Shaping a minibinder for an arginine-rich site on PilT

A surface rich in arginine poses a double problem for a binder. Each arginine ends in a charged group that needs water or a polar partner, while its hydrocarbon stem can be buried much like a nonpolar side chain. The site considered here, on the twitching motility protein PilT from Actinomycetota, spreads several arginines over a mostly helical surface, beside tryptophans and a glycine-rich loop.

The target sequence is: MSGVTYDTGALLAAERDDRALWVRHRSLLEAGHLPVVPAPVVAQAWRGGGPRQASLARLLRGCRVEPLDERRARAVGALIAASGHDDVVDVAVVEGAARRRDLVWTSDPRDLGRVAAAADGDVSIEVV

The starting binder, 65 residues long, is: DDEELDGESEFFEKAMEIFKKRGLSEEEGWELLLEFADFLMENHPLDLFITRSEAISAIEEFLNQ

The two are predicted to dock like this:
Amino acid sequence: MSGVTYDTGALLAAERDDRALWVRHRSLLEAGHLPVVPAPVVAQAWRGGGPRQASLARLLRGCRVEPLDERRARAVGALIAASGHDDVVDVAVVEGAARRRDLVWTSDPRDLGRVAAAADGDVSIEVV
Amino acid sequence: DDEELDGESEFFEKAMEIFKKRGLSEEEGWELLLEFADFLMENHPLDLFITRSEAISAIEEFLNQ
């Protein structure tokens, strides 16, 4: 099974108790896969914590959060230029997934598909 | 009455109720919920959609460690 990268929509679905999302997440953990969450995706979903975000905190403990360091940021900038899509978070999701050959779990596949077409790797997109 | 919880949110709401009954403030309870989330991922990583009784048992296990 390929690895999986979560975008913001996947995190928001987990926060809303989407059962299908949580069952699929458990299946990844059972198979020994640690999903990847780009750090900017965390920034889009995290709103200071509190009890309403405790389940999101649990989800993130079962993921690997990938930092957006300078090397990654330059790769993201190059993909912005190549794709014509300027949402840093969307492009960071696709950049990492292409590099790892991950499946991307997203609630909005249209913009990611366009970025994926410009990326130099195999990226598959699954709608959550 | 021992049905599956409706989701992970209800599990953590139950934990918060129990923490507050033990005298924790909202902020103290939130800090403890983060520790509880860590505990669950260390000890019960695959336990989703548990019953209310199982949820209470897990919370008590955490509090008694």

All structures and outcomes here come from computed assessments of the interface, and none from experiment.

In the starting model, the binder meets PilT mainly through its first two helices and the loop after the second. Each new design is made from the best design so far and compared with it, and its changes are carried forward only if it comes out ahead.

The first design combines D47S, L48V and F49I and scores far below the start. In the original loop, binder Asp47 forms a backbone hydrogen bond with target Arg58, while binder Leu48 and Phe49 together cover target Arg19, Trp22, Val23 and Arg26. The variant cannot be placed reliably, so its contacts are unknown, but the smaller, beta-branched valine and isoleucine may cover this patch poorly.

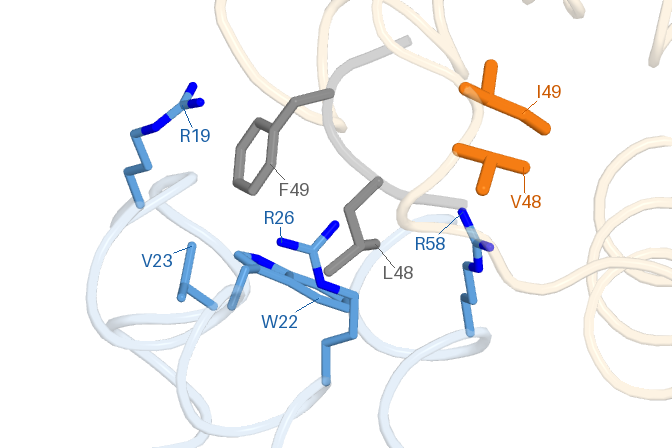
L48V and F49I are overlaid on the earlier pose, with old side chains gray, new ones orange, and target Arg19, Trp22, Val23, Arg26 and Arg58 blue. Dashes in these pictures mark polar contacts in a single prediction; only those that persist from model to model count as bonds in the text.

With E4W, F12H and L34V, the binder is predicted to bind much more weakly. Tryptophan cannot keep the salt bridge from binder Glu4 to target Arg19, and histidine is more polar than the first-helix Phe12, which lies against target Ala54, Ser55 and Arg58. Either could matter, whereas binder Leu34 only grazes the target.

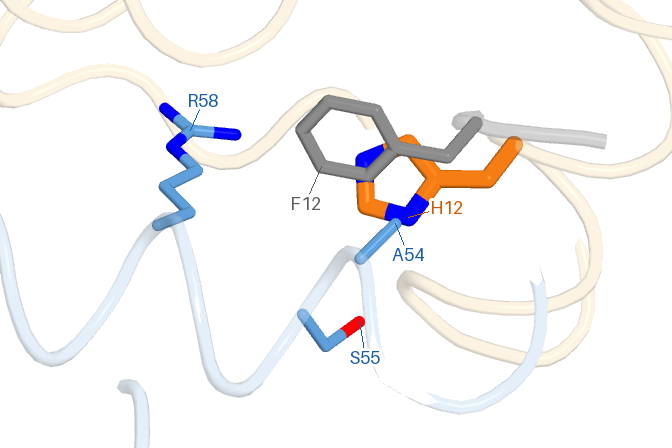
F12H is shown with target Ala54, Ser55 and Arg58.

Pairing F12Y with W30F puts the design far behind in the prediction. Trp30, on the binder's second helix, spans target Trp46, Gly49, Gly50, Pro51, Gln53 and Ala54. Its ring shrinks while the ring at position 12 gains a hydroxyl, and no dependable model shows how either settles.

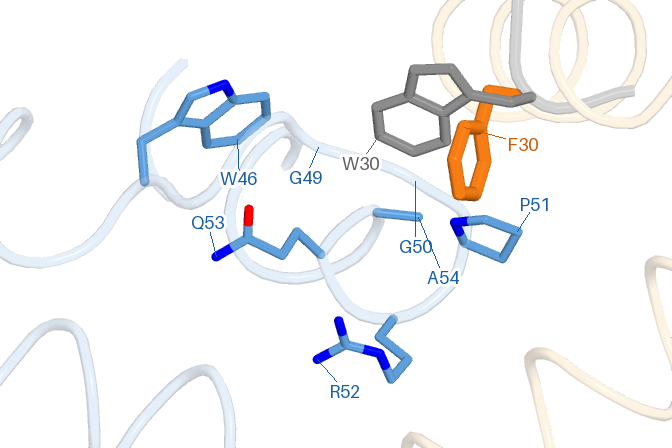
W30F is overlaid on the earlier pose beside target Trp46 and Gly49 through Ala54.

W30F with I50Y scores below the start. Binder Ile50 is a loop residue without a lasting target contact, so the only contact directly altered is at the target's glycine-rich loop. The variant's placement is uncertain, and the two effects cannot be separated.

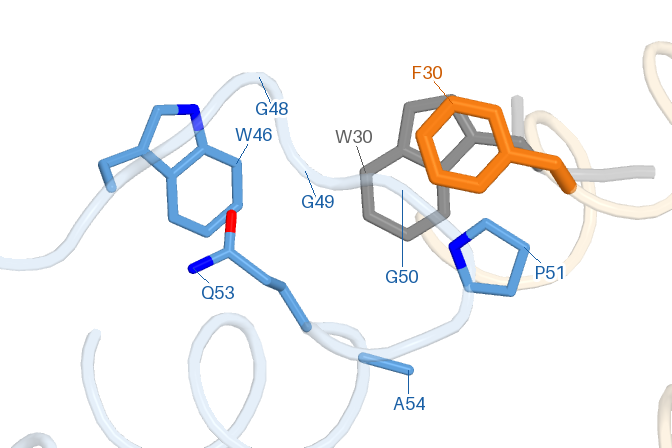
W30F is shown with target Trp46, Gly48 through Pro51, Gln53 and Ala54.

A design carrying F12Y and M41Q is predicted to bind far worse. Met41, on the binder's second helix, rests against target Arg58 and Arg61. Both changes add polarity around that Arg58, but with no reliable complex the contacts do not explain the loss.

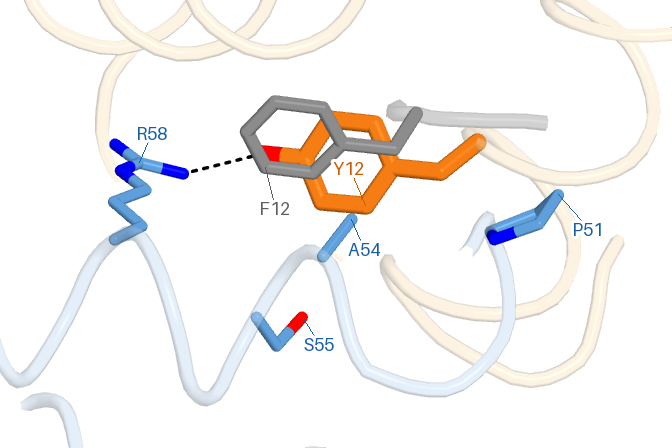
F12Y is shown with target Pro51, Ala54, Ser55 and Arg58.

E4G and F49Q together fall far behind in the prediction. Glycine gives up the salt bridge to target Arg19, and glutamine puts an amide where a phenyl ring covers target Arg19, Trp22 and Val23. This end of the site probably loses both charge pairing and nonpolar burial.

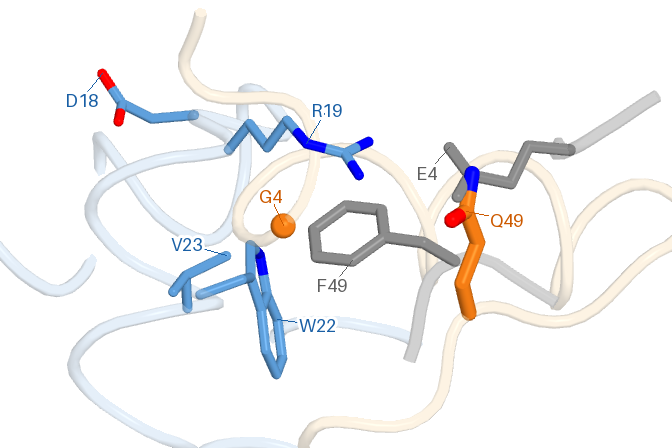
F49Q and E4G are overlaid on the earlier pose beside target Asp18, Arg19, Trp22 and Val23.

The design with F12D and L46F scores far below the start. Aspartate brings a charge, likely costly to bury, to the ring's place on target Ala54 and Ser55. In the binder's loop, phenylalanine may also fit less well than Leu46 against target Arg26, Leu29 and Glu30.

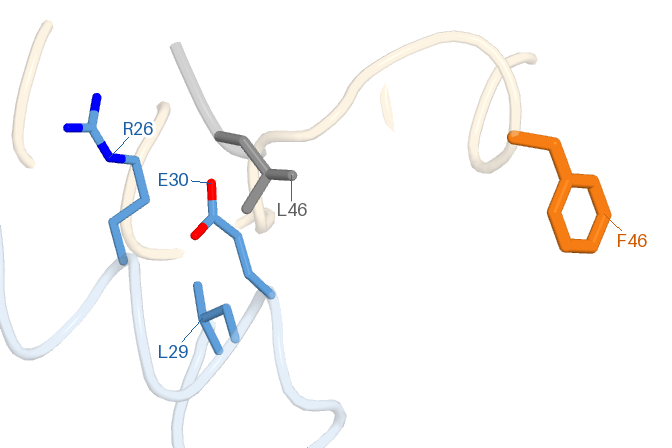
L46F is overlaid on the earlier pose beside target Arg26, Leu29 and Glu30.

Combining E4R and E8Y gives weaker predicted binding. Glu8, on the binder's first helix, pairs with target Arg58, touches target Trp22 and has a backbone hydrogen bond with target Asp17. The changes remove acidic partners of the target's arginines and may add repulsion near its Arg19.

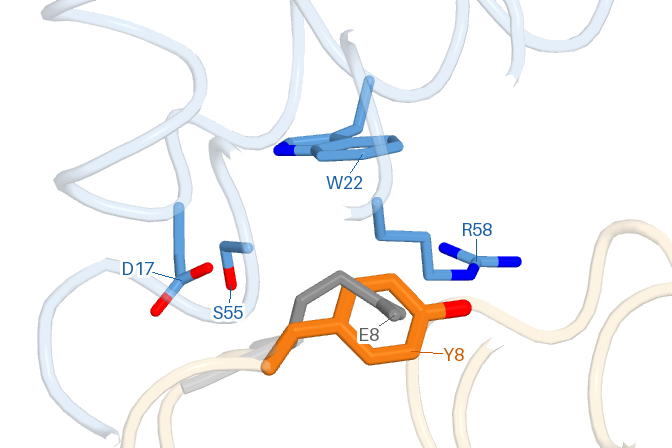
E8Y is shown with target Asp17, Trp22, Ser55 and Arg58.

E4D with L46E comes out far behind in the prediction. Aspartate keeps the charge but has less reach toward target Arg19. Glutamate replaces a nonpolar contact on target Leu29 with a charge that target Glu30 could repel.

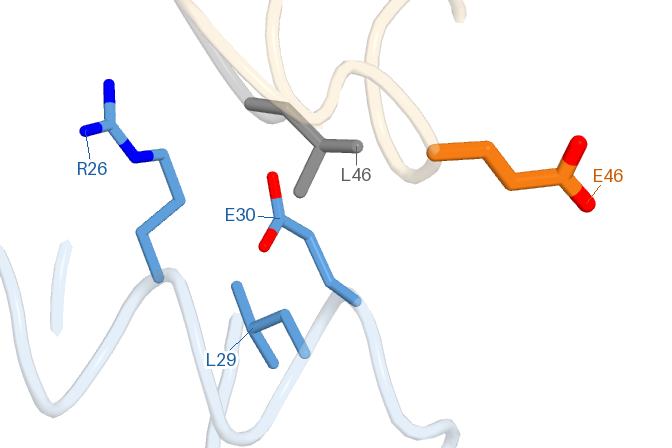
L46E is overlaid on the earlier pose beside target Arg26, Leu29 and Glu30.

M41Q and L46D yield a design predicted to bind much more weakly. An acid again replaces the leucine beside target Leu29 and Glu30, a plausible liability, although the change facing target Arg58 and Arg61 prevents a clean attribution.

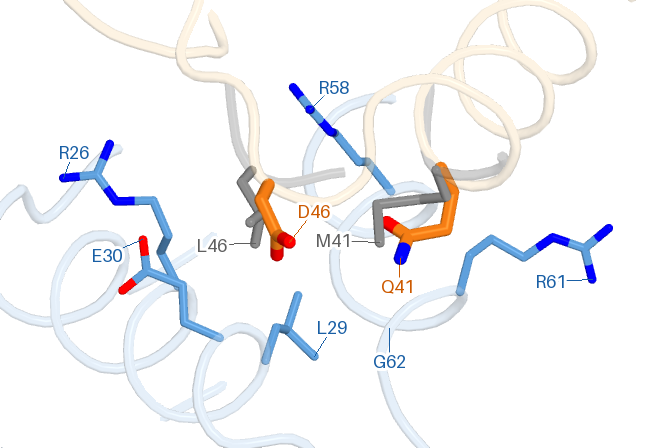
M41Q and L46D are overlaid on the earlier pose beside target Arg26, Leu29, Glu30, Arg58, Arg61 and Gly62.

The design with M41Q and L48F scores far above the start and becomes the best design so far. Where methionine offers only packing, binder Gln41 hydrogen-bonds to target Arg58 and lies against Arg58, Arg61 and Gly62. Binder Phe48 keeps leucine's contacts with target Trp22 and Arg26, extends to Leu29 and Arg58, and gains a backbone hydrogen bond with Arg26.

These gains appear to outweigh packing lost elsewhere, on target Pro51, Trp46 and Arg26. Because M41Q also occurs in two poorly scoring designs, the broader ring is a tempting explanation, but neither change is tested alone. Both are carried forward.

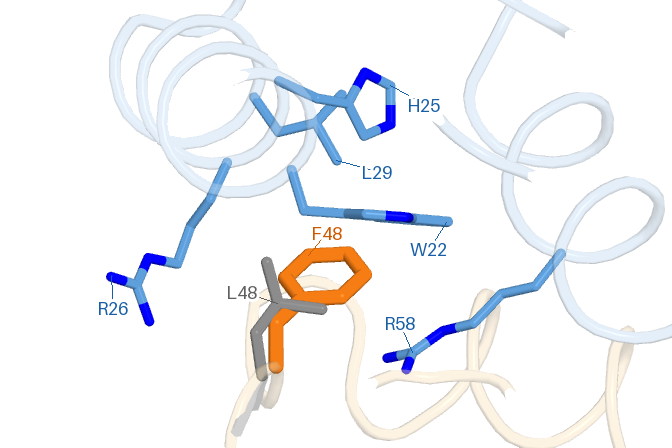
L48F is shown with target Trp22, His25, Arg26, Leu29 and Arg58.

Adding E8R and F12L makes predicted binding far worse. Arginine puts a like charge where binder Glu8 pairs with target Arg58, and leucine lacks the flat face that binder Phe12 presents nearby. Both may disturb the surroundings of the same target arginine.

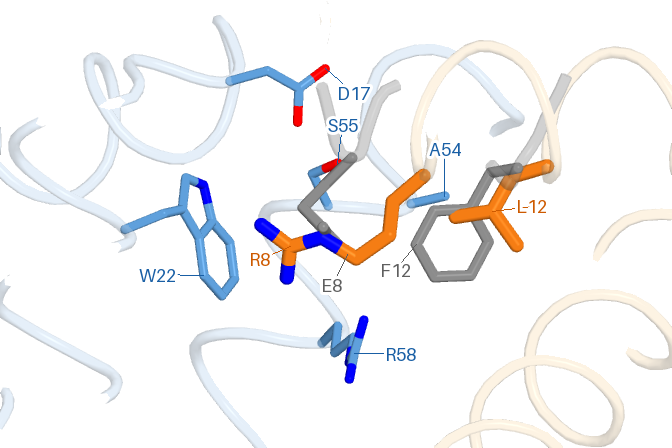
E8R and F12L are shown with target Asp17, Trp22, Ala54, Ser55 and Arg58.

E4Q with D47P scores far below the best design so far. Neutral glutamine cannot form the salt bridge to target Arg19. Proline restricts the backbone and may distort the loop where binder Asp47 hydrogen-bonds with target Arg58.

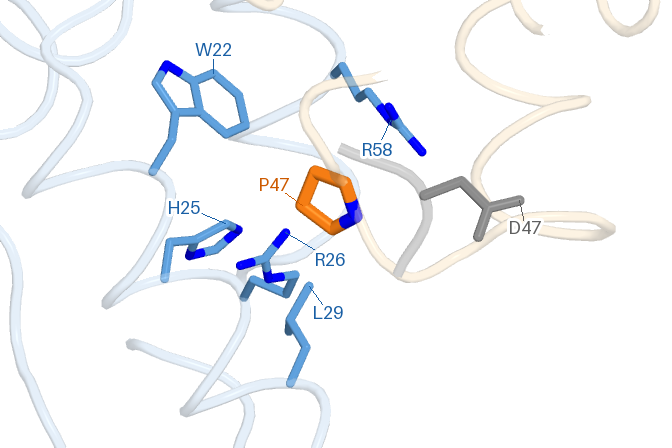
D47P is shown with target Trp22, His25, Arg26, Leu29 and Arg58.

G7Y and L46Q leave the design far behind in the prediction. Binder Gly7 only brushes target Asp17, and its loop may not accommodate a bulky ring. Glutamine makes the contact with target Leu29 and Glu30 polar without adding charge, so the trouble at binder position 46 may go beyond repulsion.

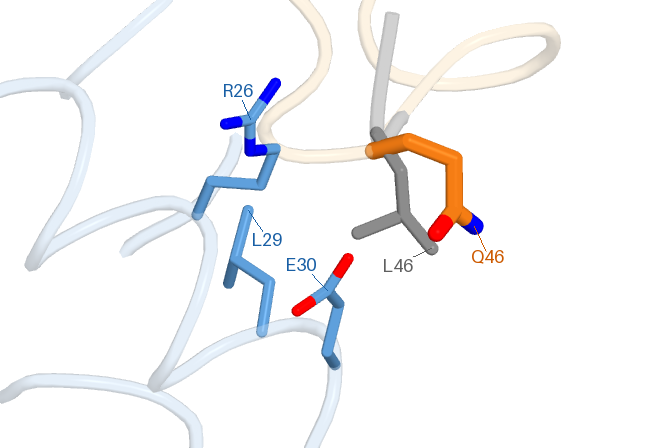
L46Q is overlaid on the earlier pose beside target Arg26, Leu29 and Glu30.

With A37I and D38E, the binder is expected to bind much more weakly. On its second helix, Ala37 sits against target Arg58 and Asp38 forms a salt bridge with target Arg61. Both replacements are larger and could crowd a close fit, though no trustworthy model confirms this.

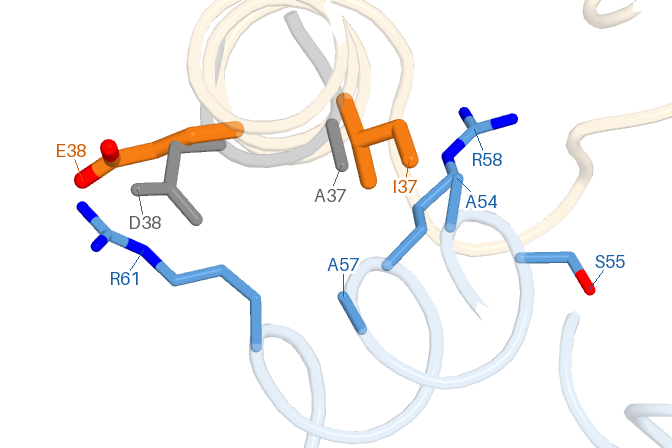
A37I and D38E are overlaid on the earlier pose beside target Ala54, Ser55, Ala57, Arg58 and Arg61.

A design carrying F12Y, W30F and I50F is predicted to bind more tightly, and all three changes are kept. In the design it replaces, binder Trp30 rests only on target Pro51. Phe30 instead lies along target Trp46, Gly48, Gly49, Gly50 and Gln53, where glycines leave the backbone open to a flat ring. Binder Tyr12 gains target Pro51 and loses Arg58, while binder Phe50 makes no persistent contact. The salt bridge from binder Glu8 and the backbone hydrogen bond from binder Phe48 disappear.

F12Y and W30F score far lower when made in the starting binder, so their effect evidently depends on context. The difference could come from binder Gln41 and Phe48, from Phe50, or from their combination.

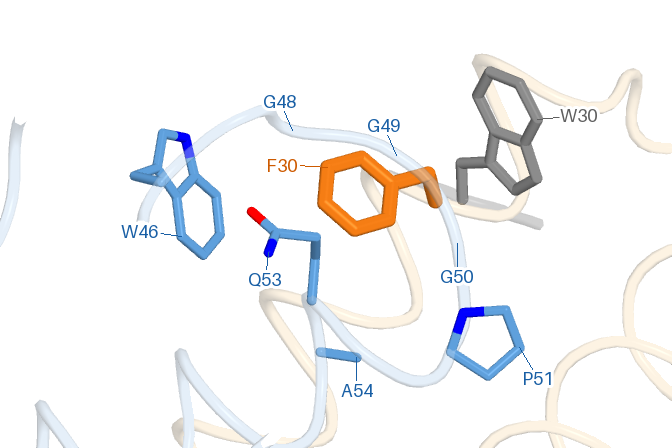
W30F is shown with target Trp46, Gly48 through Pro51, Gln53 and Ala54.

L33F with F49L scores far below the best design so far. Leu33, on the binder's second helix, touches target Ala54, where a ring may be too bulky. Leucine at binder position 49 probably covers less of target Arg19, Trp22, Val23 and Arg26 than phenylalanine does.

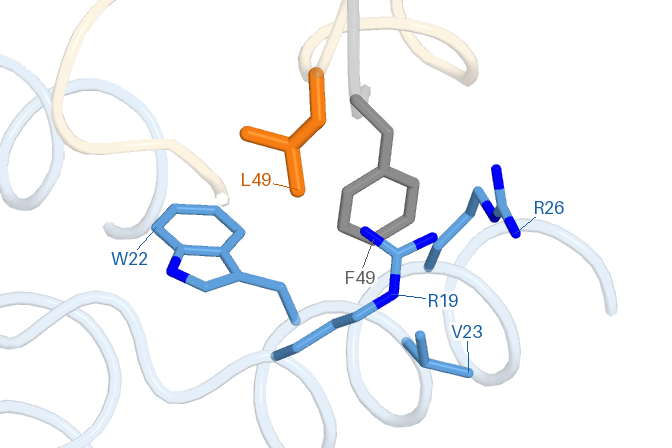
F49L is overlaid on the earlier pose beside target Arg19, Trp22, Val23 and Arg26.

Together, E4Q, P45L and F49Y give far worse predicted binding. The charge pairing with target Arg19 is removed, and the ring over target Trp22 and Val23 gains a hydroxyl that may be hard to bury. Binder Pro45 makes little contact but could help shape its loop.

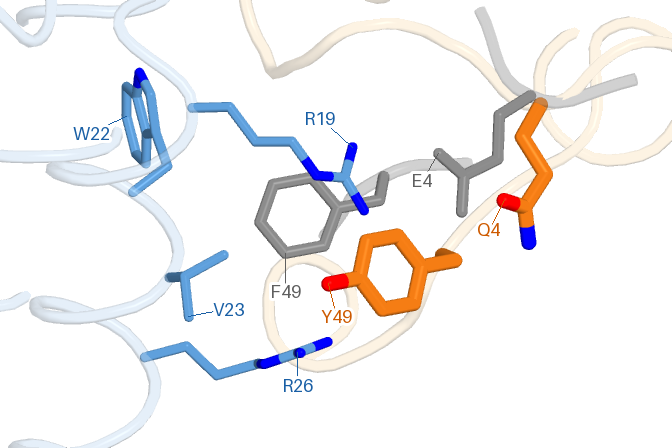
F49Y and E4Q are overlaid on the earlier pose beside target Arg19, Trp22, Val23 and Arg26.

Y12F with A58I comes out ahead in the prediction, and both changes are kept. The restored binder Phe12 retains target Pro51, Ala54 and Ser55 and regains Arg58, while binder Asp38 loses its packing on target Arg61 but keeps the salt bridge. Position 58, on the binder's third helix, has no stable target contact before or after. The regained arginine contact may explain the gain, but an effect of isoleucine within the binder cannot be excluded.

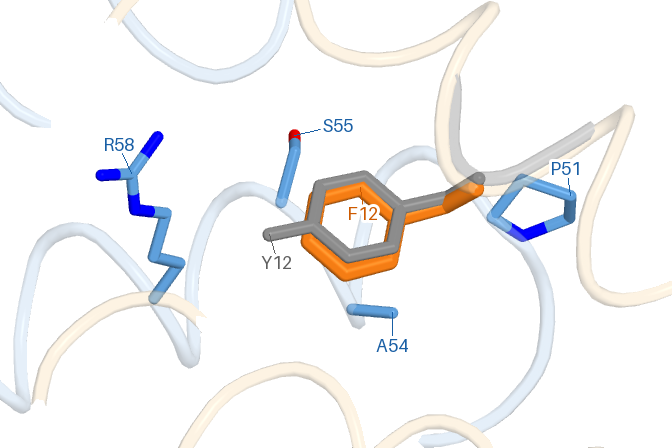
Y12F is shown with target Pro51, Ala54, Ser55 and Arg58.

This design is the best overall. It differs from the start by W30F, M41Q, L48F, I50F and A58I, has a confidently modelled interface, and is predicted to bind far better.

Its sequence is: DDEELDGESEFFEKAMEIFKKRGLSEEEGFELLLEFADFLQENHPLDFFFTRSEAISIIEEFLNQ

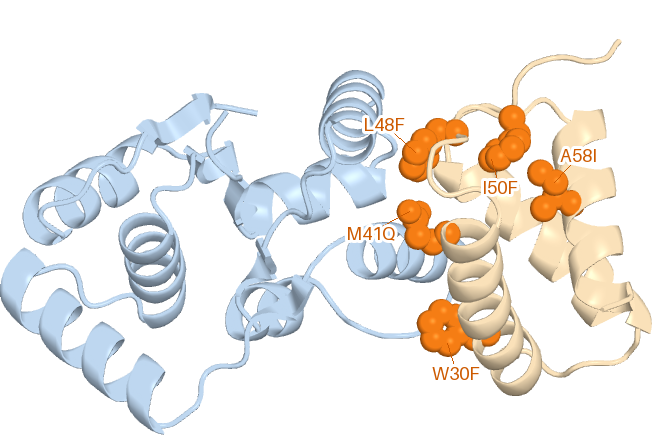
The final complex shows the target in pale blue and the binder in pale orange, with side chains that differ from the start as orange spheres.

The predictions favor a binder that surrounds target Arg58 with both kinds of chemistry. Binder Phe12, Ala37, Leu40 and Phe48 supply nonpolar packing, Glu8 a salt bridge, Gln41 a hydrogen bond, and His44 and Asp47 backbone hydrogen bonds. Acids meet the outlying arginines, with binder Glu4 at target Arg19 and binder Asp38 and Glu42 at target Arg61. Phenyl rings are favored at binder positions 48 and 49 over the helix bearing target Trp22 and, in the final context, at binder position 30 along the glycine-rich loop. Leucine suits binder position 46, beside target Leu29.

Since every design alters several residues, the cautions are inferences. The predictions argue against replacing the binder's glutamates at 4 and 8, putting polar or charged groups at 46, giving up a six-membered aromatic ring at 12 or phenylalanine at 49, enlarging 33 or 37, and placing proline at 47.